Editing a minibinder against an Actinomycetes carrier domain

The binder covered a helix and the neighbouring loops on its target, a carrier domain-containing protein from Actinomycetes. This surface had a largely hydrophobic centre, bordered by small polar side chains and several glutamates. All structures and effects described here were computed, not measured in experiments.

Target sequence: MSDRKTQADIEDDLRKVIAEIFPHQQVELTSATPLFNGGLSLNSTQMIELTLAFETFYDIELEPELLTTENFATLGSLSELLEELLDDEVSPV

Starting binder, 66 residues: MSEREDEEEEVERVLKRILERRNPRSLERIARRLERFAGIFGNDNGEPLLYIVRRIREEIRRRRAR

The predicted pose of the binder on its target:
Amino acid sequence: MSDRKTQADIEDDLRKVIAEIFPHQQVELTSATPLFNGGLSLNSTQMIELTLAFETFYDIELEPELLTTENFATLGSLSELLEELLDDEVSPV
Amino acid sequence: MSEREDEEEEVERVLKRILERRNPRSLERIARRLERFAGIFGNDNGEPLLYIVRRIREEIRRRRAR
């Protein structure tokens, strides 16, 4: 019924993005999977690669104030942030 | 050991990707975001990002001087 992406859709998108930029990682990617300090255990440079990749994927640019430990804690929290941002950006043309 | 050398390669690859096809306004926004990420990682883990920020701001100055 909806043209907008859900959090689950965004998690799937991010799995594709992660697989593309980190093709050898084998960590299971669930909503609870940490992005840093466990799980994927991305270092700061890899986190930026991920951010740039998904910003390009969605043609968006995150405001600096949104770059917080809470928003980037897990695949799920990042996807929830993106769901809110993309919901504002989605409009029929 | 070779951890520093691997990190230097990652830094230069990311820097190249950032500088490629972006105008100065976009570069300044990225620089601000990288400063925030450096704060998330703290201490030694964030220092490569701060180096990248300096490199980006130098490039912005070079482009605006033209």
């Amino acid at each position: 019924m909806s043209d907008r992406k859900t959090q689950a859709d965004i998690e799937d998108d991010l799995r594709k993005v992660i697989a593309e930029i980190f093709p050898h990682q084998q960590v299971e990617l669930t909503s609870a999977t940490p992005l840093f300090n466990g799980g994927l255990s991305l270092n700061s440079t890899q986190m930026i690669e991920l951010t740039l990749a998904f910003e390009t994927f969605y043609d968006i640019e995150l405001e600096p104030e949104l770059l917080t430990t809470e928003n980037f804690a897990t695949l799920g929290s990042l996807s929830e942030l993106l769901e809110e941002l993309l919901d504002d950006e989605v409009s029929p043309v | 050991m070779s951890e520093r050398e691997d990190e230097e390669e990652e830094v230069e690859r990311v820097l190249k990707r950032i500088l490629e096809r972006r105008n100065p306004r976009s570069l300044e926004r990225i620089a601000r975001r990288l400063e925030r990420f450096a704060g998330i990682f703290g201490n030694d883990n964030g220092e490569p990002l701060l180096y990248i920020v300096r490199r980006i701001r130098e490039e912005i100055r070079r482009r605006r001087a033209r």

The binder's second helix laid F37, I40 and F41 against the hydrophobic centre. Its first helix met target T45, E49 and L52, and its third met target S44 and I48. Each trial edited the current lead, meaning the best binder so far, and was compared with it.

Trial 1 made I40M/F41Y. Binder I40 lay against target F36, T68 and T69, and binder F41 against target F36, N43, S44 and M47. The pair ranked about level with the start and was dropped. Methionine also reached target F72, and the tyrosine hydrogen-bonded to the backbone of target L42, so added contacts did not guarantee a predicted gain.

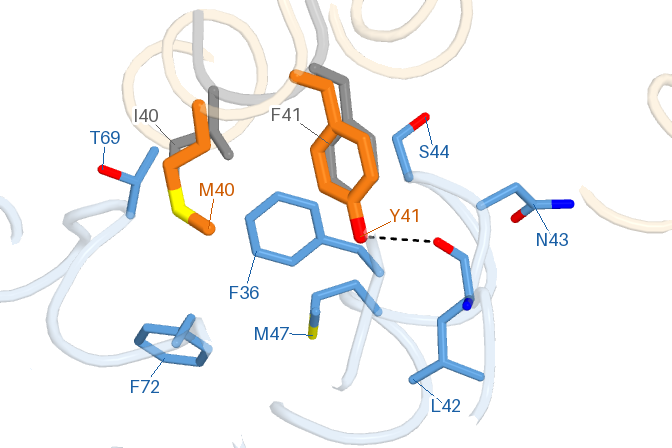
I40M/F41Y near target F36, L42, M47 and F72, with old side chains in gray, new ones in orange and target residues in blue. Dashes in these pictures mark polar contacts in a single prediction; the text counts only contacts that most of the models share.

Trial 2 tried E10Y in the first helix, where the glutamate hydrogen-bonded to target N43 and touched target T45. Predicted binding hardly changed, and the start remained the current lead. The tyrosine met target T45, Q46 and E49 and hydrogen-bonded to the last. Losing the N43 bond, and binder F37's contact with target I48, may have offset this.

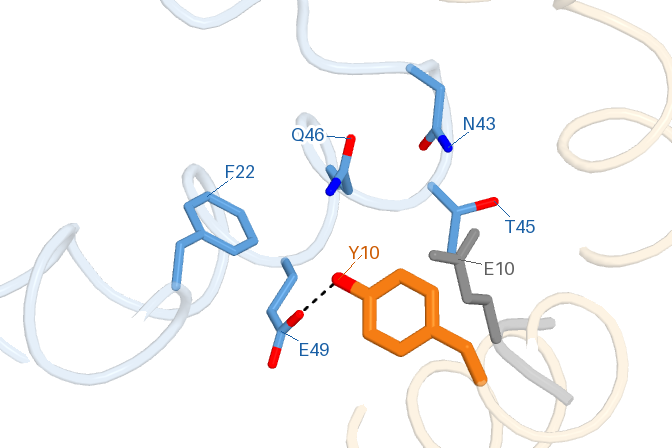
E10Y beside target N43, T45, Q46 and E49.

In trial 3, V11Y/L49I changed a valine that grazed target T45 and a leucine resting on target S44 and I48. The predicted effect was neutral, and neither edit was kept. Tyrosine sat more fully against T45, while isoleucine, similar to leucine in size and character, kept the same partners.

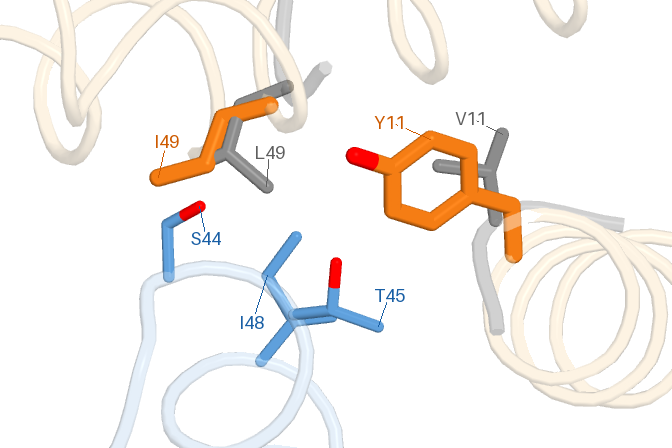
V11Y/L49I with target S44, T45 and I48.

Trial 4 combined R36A/I40M in the second helix. The arginine leaned on target L67, and the isoleucine on target F36, T68 and T69. There was no clear predicted gain or loss, so the current lead stood. Alanine only brushed L67 and methionine kept isoleucine's partners, suggesting that the arginine's contact mattered little at this stage.

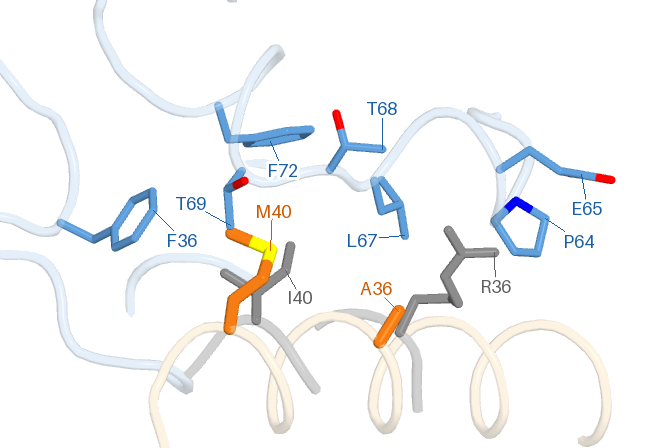
R36A/I40M near target F36, L67, T68 and T69.

Trial 5 made R33W/F41Y. Binder R33 formed salt bridges with target E55 and E61 and touched target P64 and L67, while binder F41 still met target F36, N43, S44 and M47. This design ranked higher and became the current lead. Tryptophan gave up the salt bridges, spread over target T51, L52, E55, L62, P64 and L67, and hydrogen-bonded to the L62 backbone. Tyrosine bonded to the backbone of target L42 and N43. Broader packing, the backbone bonds or both may have helped.

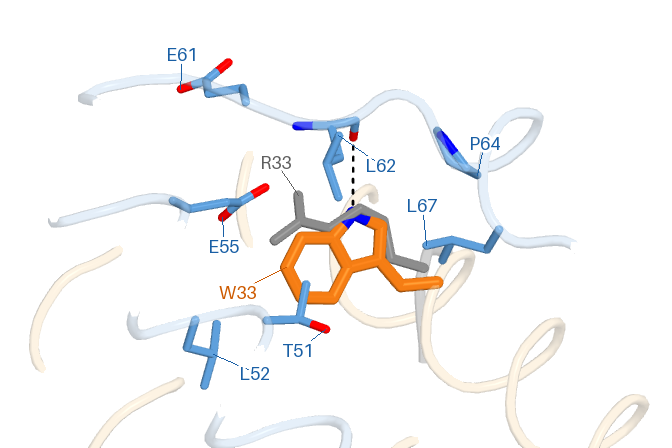
R33W among target T51, L52, E55, E61, L62, P64 and L67.

Trial 6 tested F37I, at a ring surrounded by target M47, I48, L67 and F72. It ranked about the same and was not carried forward. Isoleucine kept all of these partners except F72, so a smaller hydrophobic side chain apparently sufficed.

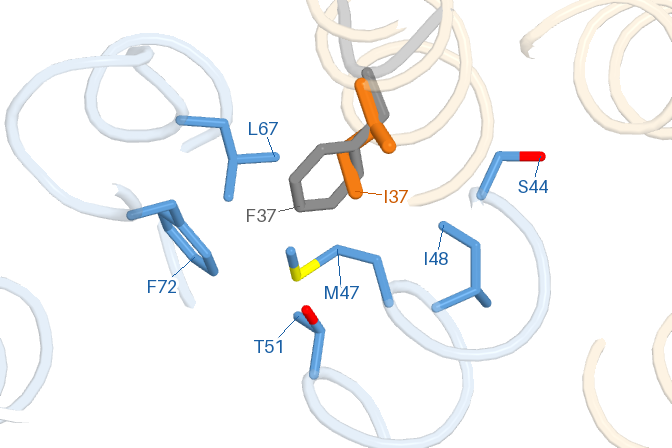
F37I facing target M47, I48, L67 and F72.

In trial 7, R32L replaced a second-helix arginine that only skimmed target P64. By the model, binding was about as likely as before, and arginine stayed. Leucine settled against the proline, but that small nonpolar contact seemed to add little.

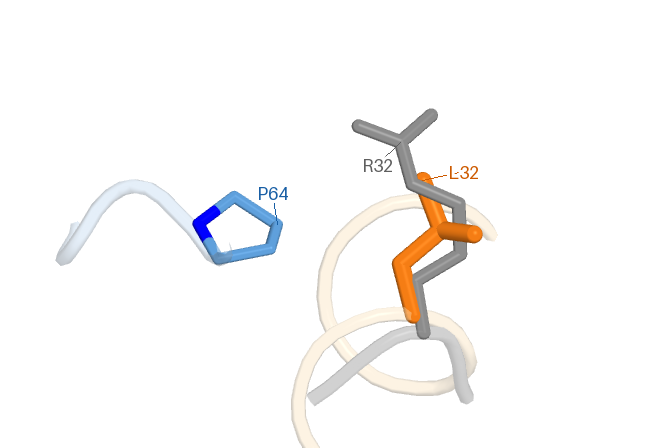
R32L next to target P64.

Trial 8 made W33M, at the tryptophan that stretched from target T51 to L67 and bonded to the target L62 backbone. The result was predicted to bind better and became the current lead. Methionine touched just target T51 and L67, and binder R29 now bonded to the L62 backbone. A slimmer, flexible side chain may have made room for that arginine while preserving some hydrophobic packing.

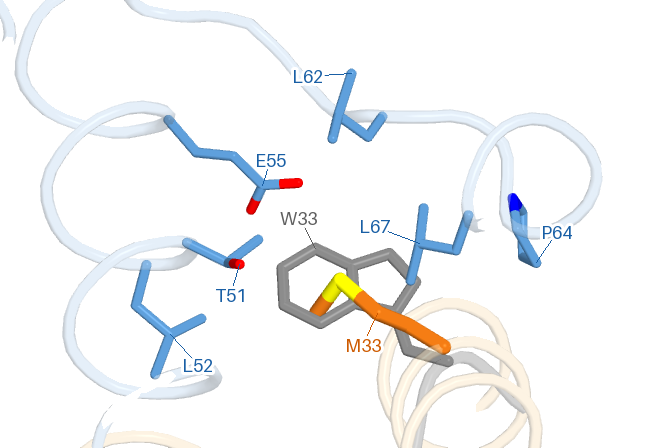
W33M with target T51, L52, E55, L62, P64 and L67.

Trial 9 tried I40M/E58R. Binder I40 touched target F36, T68 and T69, whereas E58, in the binder's third helix, had no lasting partner on the target. The ranking barely moved, and both edits were left behind. Methionine had the same neighbours as isoleucine, and the new arginine found no lasting partner either.

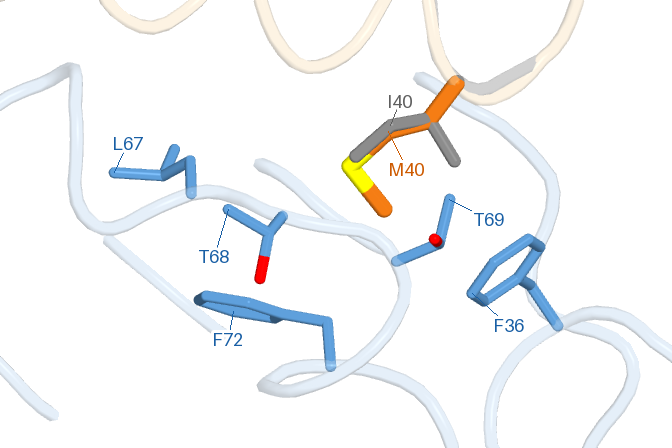
I40M beside target F36, T68 and T69.

Trial 10 combined R36N/I40M. By now binder R36 lay along target P64, E65 and L67, while binder I40 sat as before. The predicted effect was negative, and the pair was discarded. Asparagine kept L67 and bonded to the P64 backbone but no longer reached E65, and methionine added target F72. Because earlier designs with I40M had been neutral, losing the long, positive side chain near a glutamate was the likelier cause.

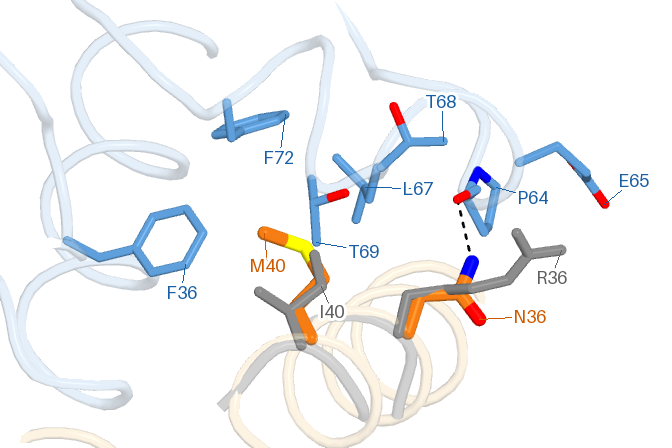
R36N/I40M near target F36, P64, E65, L67 and F72.

In trial 11, F37R/Y41W changed two central rings. Binder F37 touched target M47, I48, T51, L67 and F72, and binder Y41 bonded to the backbone of target L42 and N43. The design ranked far lower and was rejected. Arginine retained only L67, bonding to its backbone, while tryptophan lost the tyrosine's bonds and met several of the phenylalanine's former partners. Binder R29 also lost its links to target E55 and L62. A charge in the hydrophobic centre was probably costly, though the edits were not separated.

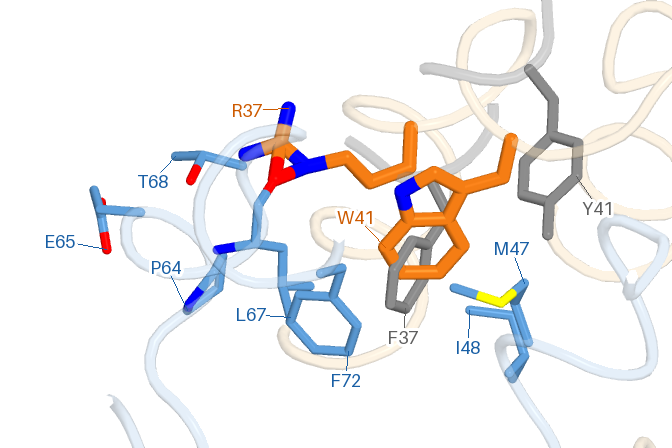
F37R/Y41W around target M47, I48, L67 and F72.

Trial 12 made R32H/Y41L. Binder R32 now touched target P64 and formed a salt bridge with target E65, and binder Y41 held the target's L42 and N43 backbone. A predicted loss followed, leaving the current lead in place. Histidine kept only P64, and leucine reached only target F36 and S44. The missing salt bridge, or the missing ring and its hydrogen bonds, could explain the drop.

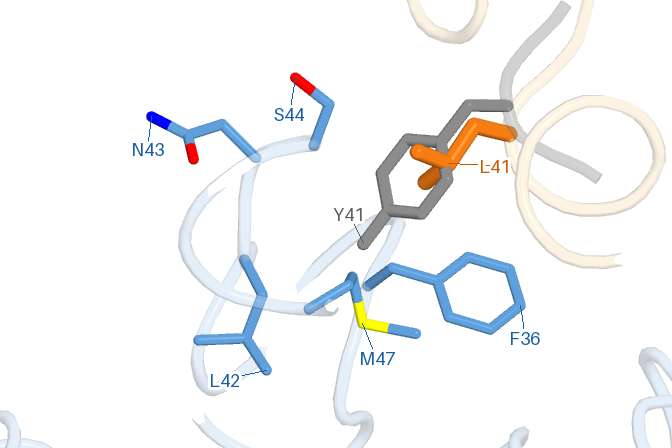
Y41L with target F36, L42, N43, S44 and M47.

Trial 13 tested V14Y/R36A, where the valine touched target E49 and the arginine target P64, E65 and L67. It was predicted to bind far worse and was set aside. Tyrosine met target T45 instead, alanine kept only L67, and binder I18 lost target L52. The bulky ring may have displaced the first helix, and the arginine had more contacts to lose than in trial 4.

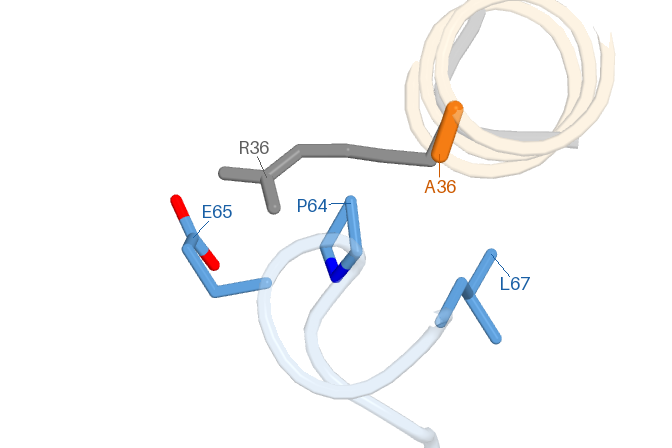
R36A beside target P64, E65 and L67.

Trial 14 made E10Y/R61A. Binder E10 now sat near the like charge of target E49, and binder R61 had no stable target contact. The pair brought a predicted gain and became the current lead. Tyrosine lay against target T45, Q46 and E49, hydrogen-bonding to E49, while alanine made no stable contact. Unlike in trial 2, tyrosine replaced an apparent repulsion, which may explain the difference, although R61A could have contributed.

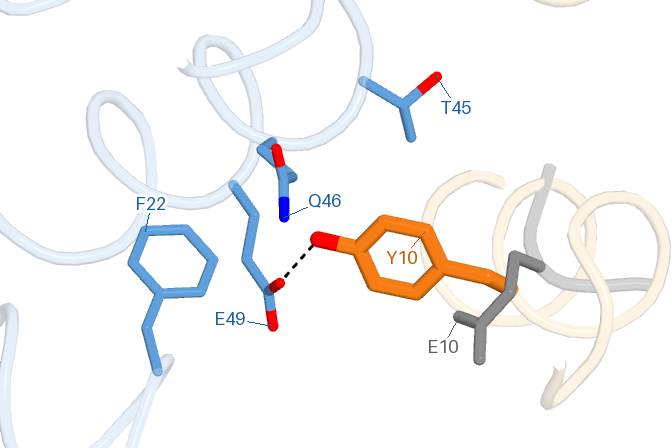
E10Y near target F22, T45, Q46 and E49.

Trial 15 tried R29Y/N45D. Binder R29 formed salt bridges with target E55 and E61, touched target P64 and bonded to the target L62 backbone. Binder N45 bonded through its own backbone to target S44. By the model, this design was much less likely to bind, and it was dropped. Aspartate preserved the S44 bond, but tyrosine kept only P64, pointing to the arginine's lost polar contacts as the probable cause.

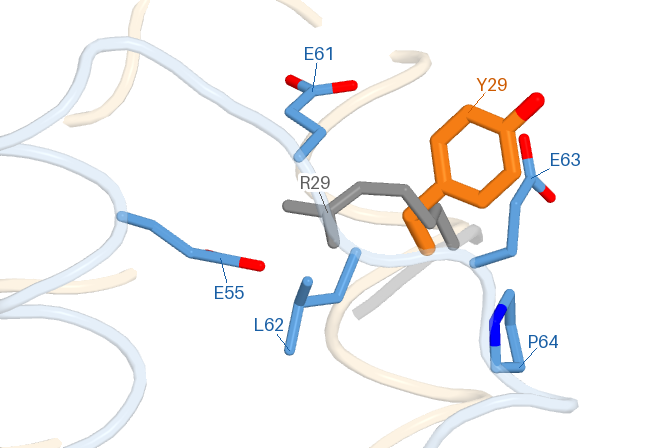
R29Y facing target E55, E61, L62 and P64.

In trial 16, V14I/R29L changed a valine resting on target T45 and the same arginine linking target E55, E61 and L62. The predicted loss was large, and the current lead stood. Isoleucine made only glancing contacts, and leucine touched only target P64. A new hydrogen bond from binder S26 to target E61 apparently could not replace a positive charge between the glutamates.

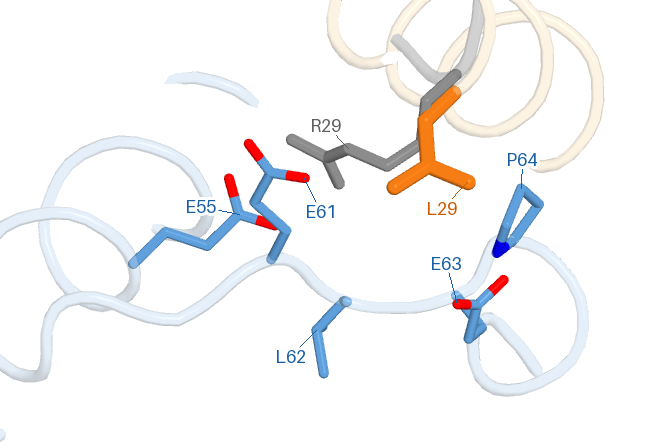
R29L with target E55, E61, L62 and P64.

Trial 17 combined D6R/L34A. Binder D6, in the first helix, had no persistent target contact, and binder L34 leaned on target I48. The predicted effect was positive, and both edits joined the current lead. Arginine found no persistent partner and alanine scarcely reached I48, but binder V11 and V14 gained contacts with target T45 and E49, respectively. Less bulk may have let the first helix settle, or the added positive charge may have suited the acidic target. The contacts did not decide between these.

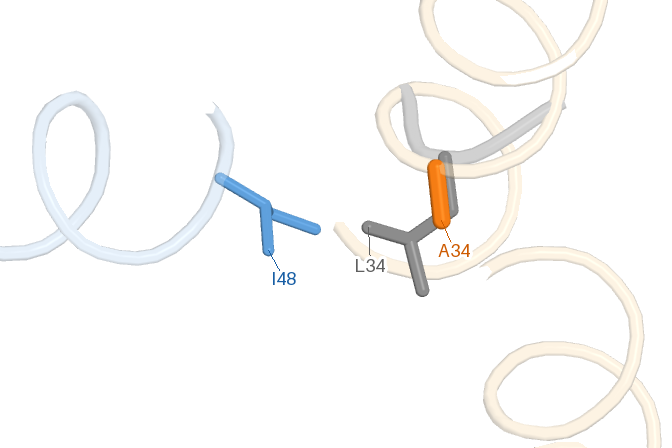
L34A next to target I48.

Trial 18 made I40M/G46T. The isoleucine touched target F36 and T68, and the glycine, in the third helix, grazed target S44. The design ranked far lower and was not kept. Methionine added target T69, threonine made no stable contact, and binder V11 and Y41 lost target T45 and M47, respectively. Since I40M had been tolerated before, position 46 may have needed glycine's small size or backbone freedom.

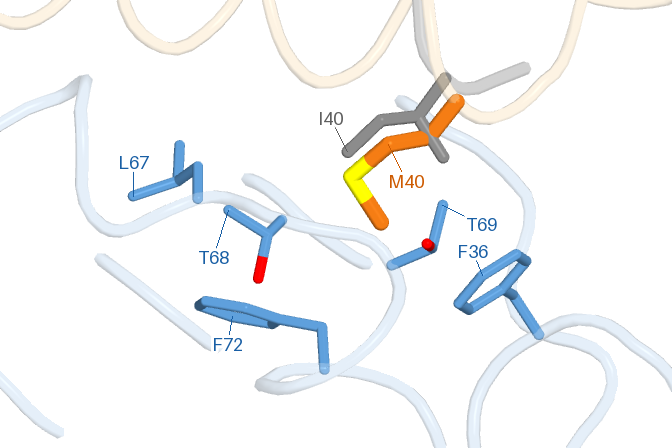
I40M among target F36, L67, T68, T69 and F72.

The best design overall came from trial 17. It carried D6R/E10Y/R33M/L34A/F41Y/R61A, ranked far higher than the start and had a confidently predicted interface.

Final binder: MSEREREEEYVERVLKRILERRNPRSLERIARMAERFAGIYGNDNGEPLLYIVRRIREEIARRRAR

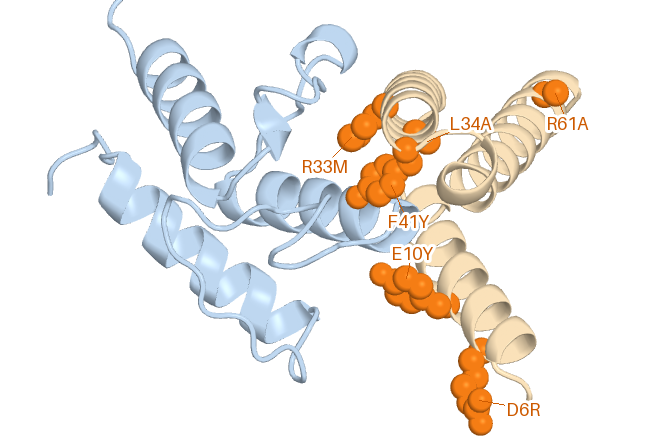
The final complex, with the target in pale blue, the binder in pale orange and side chains that differ from the start as orange spheres.

Against this target, the predictions favored an interface carried by the binder's second helix. Its hydrophobic core had methionine at 33, phenylalanine or isoleucine at 37 and isoleucine at 40, with tyrosine at 41 reaching the backbone of target L42 and N43. At the acidic rim they favored arginines, especially at binder position 29, between target E55 and E61, and less certainly at 32 and 36, near target E65. Tyrosine at binder position 10 and alanine at 34 each belonged to a predicted gain, though only alongside another edit.

The predictions disfavored designs that removed binder R29, put a charge at 37, replaced binder Y41 with leucine or tryptophan, or placed tyrosine at 14 or threonine at 46. Each of these warnings came from paired edits, so the individual causes remained inferences. Overall, the model preferred well-fitting hydrophobic side chains in the centre and positive charge at the rim to simply adding bulk or contacts.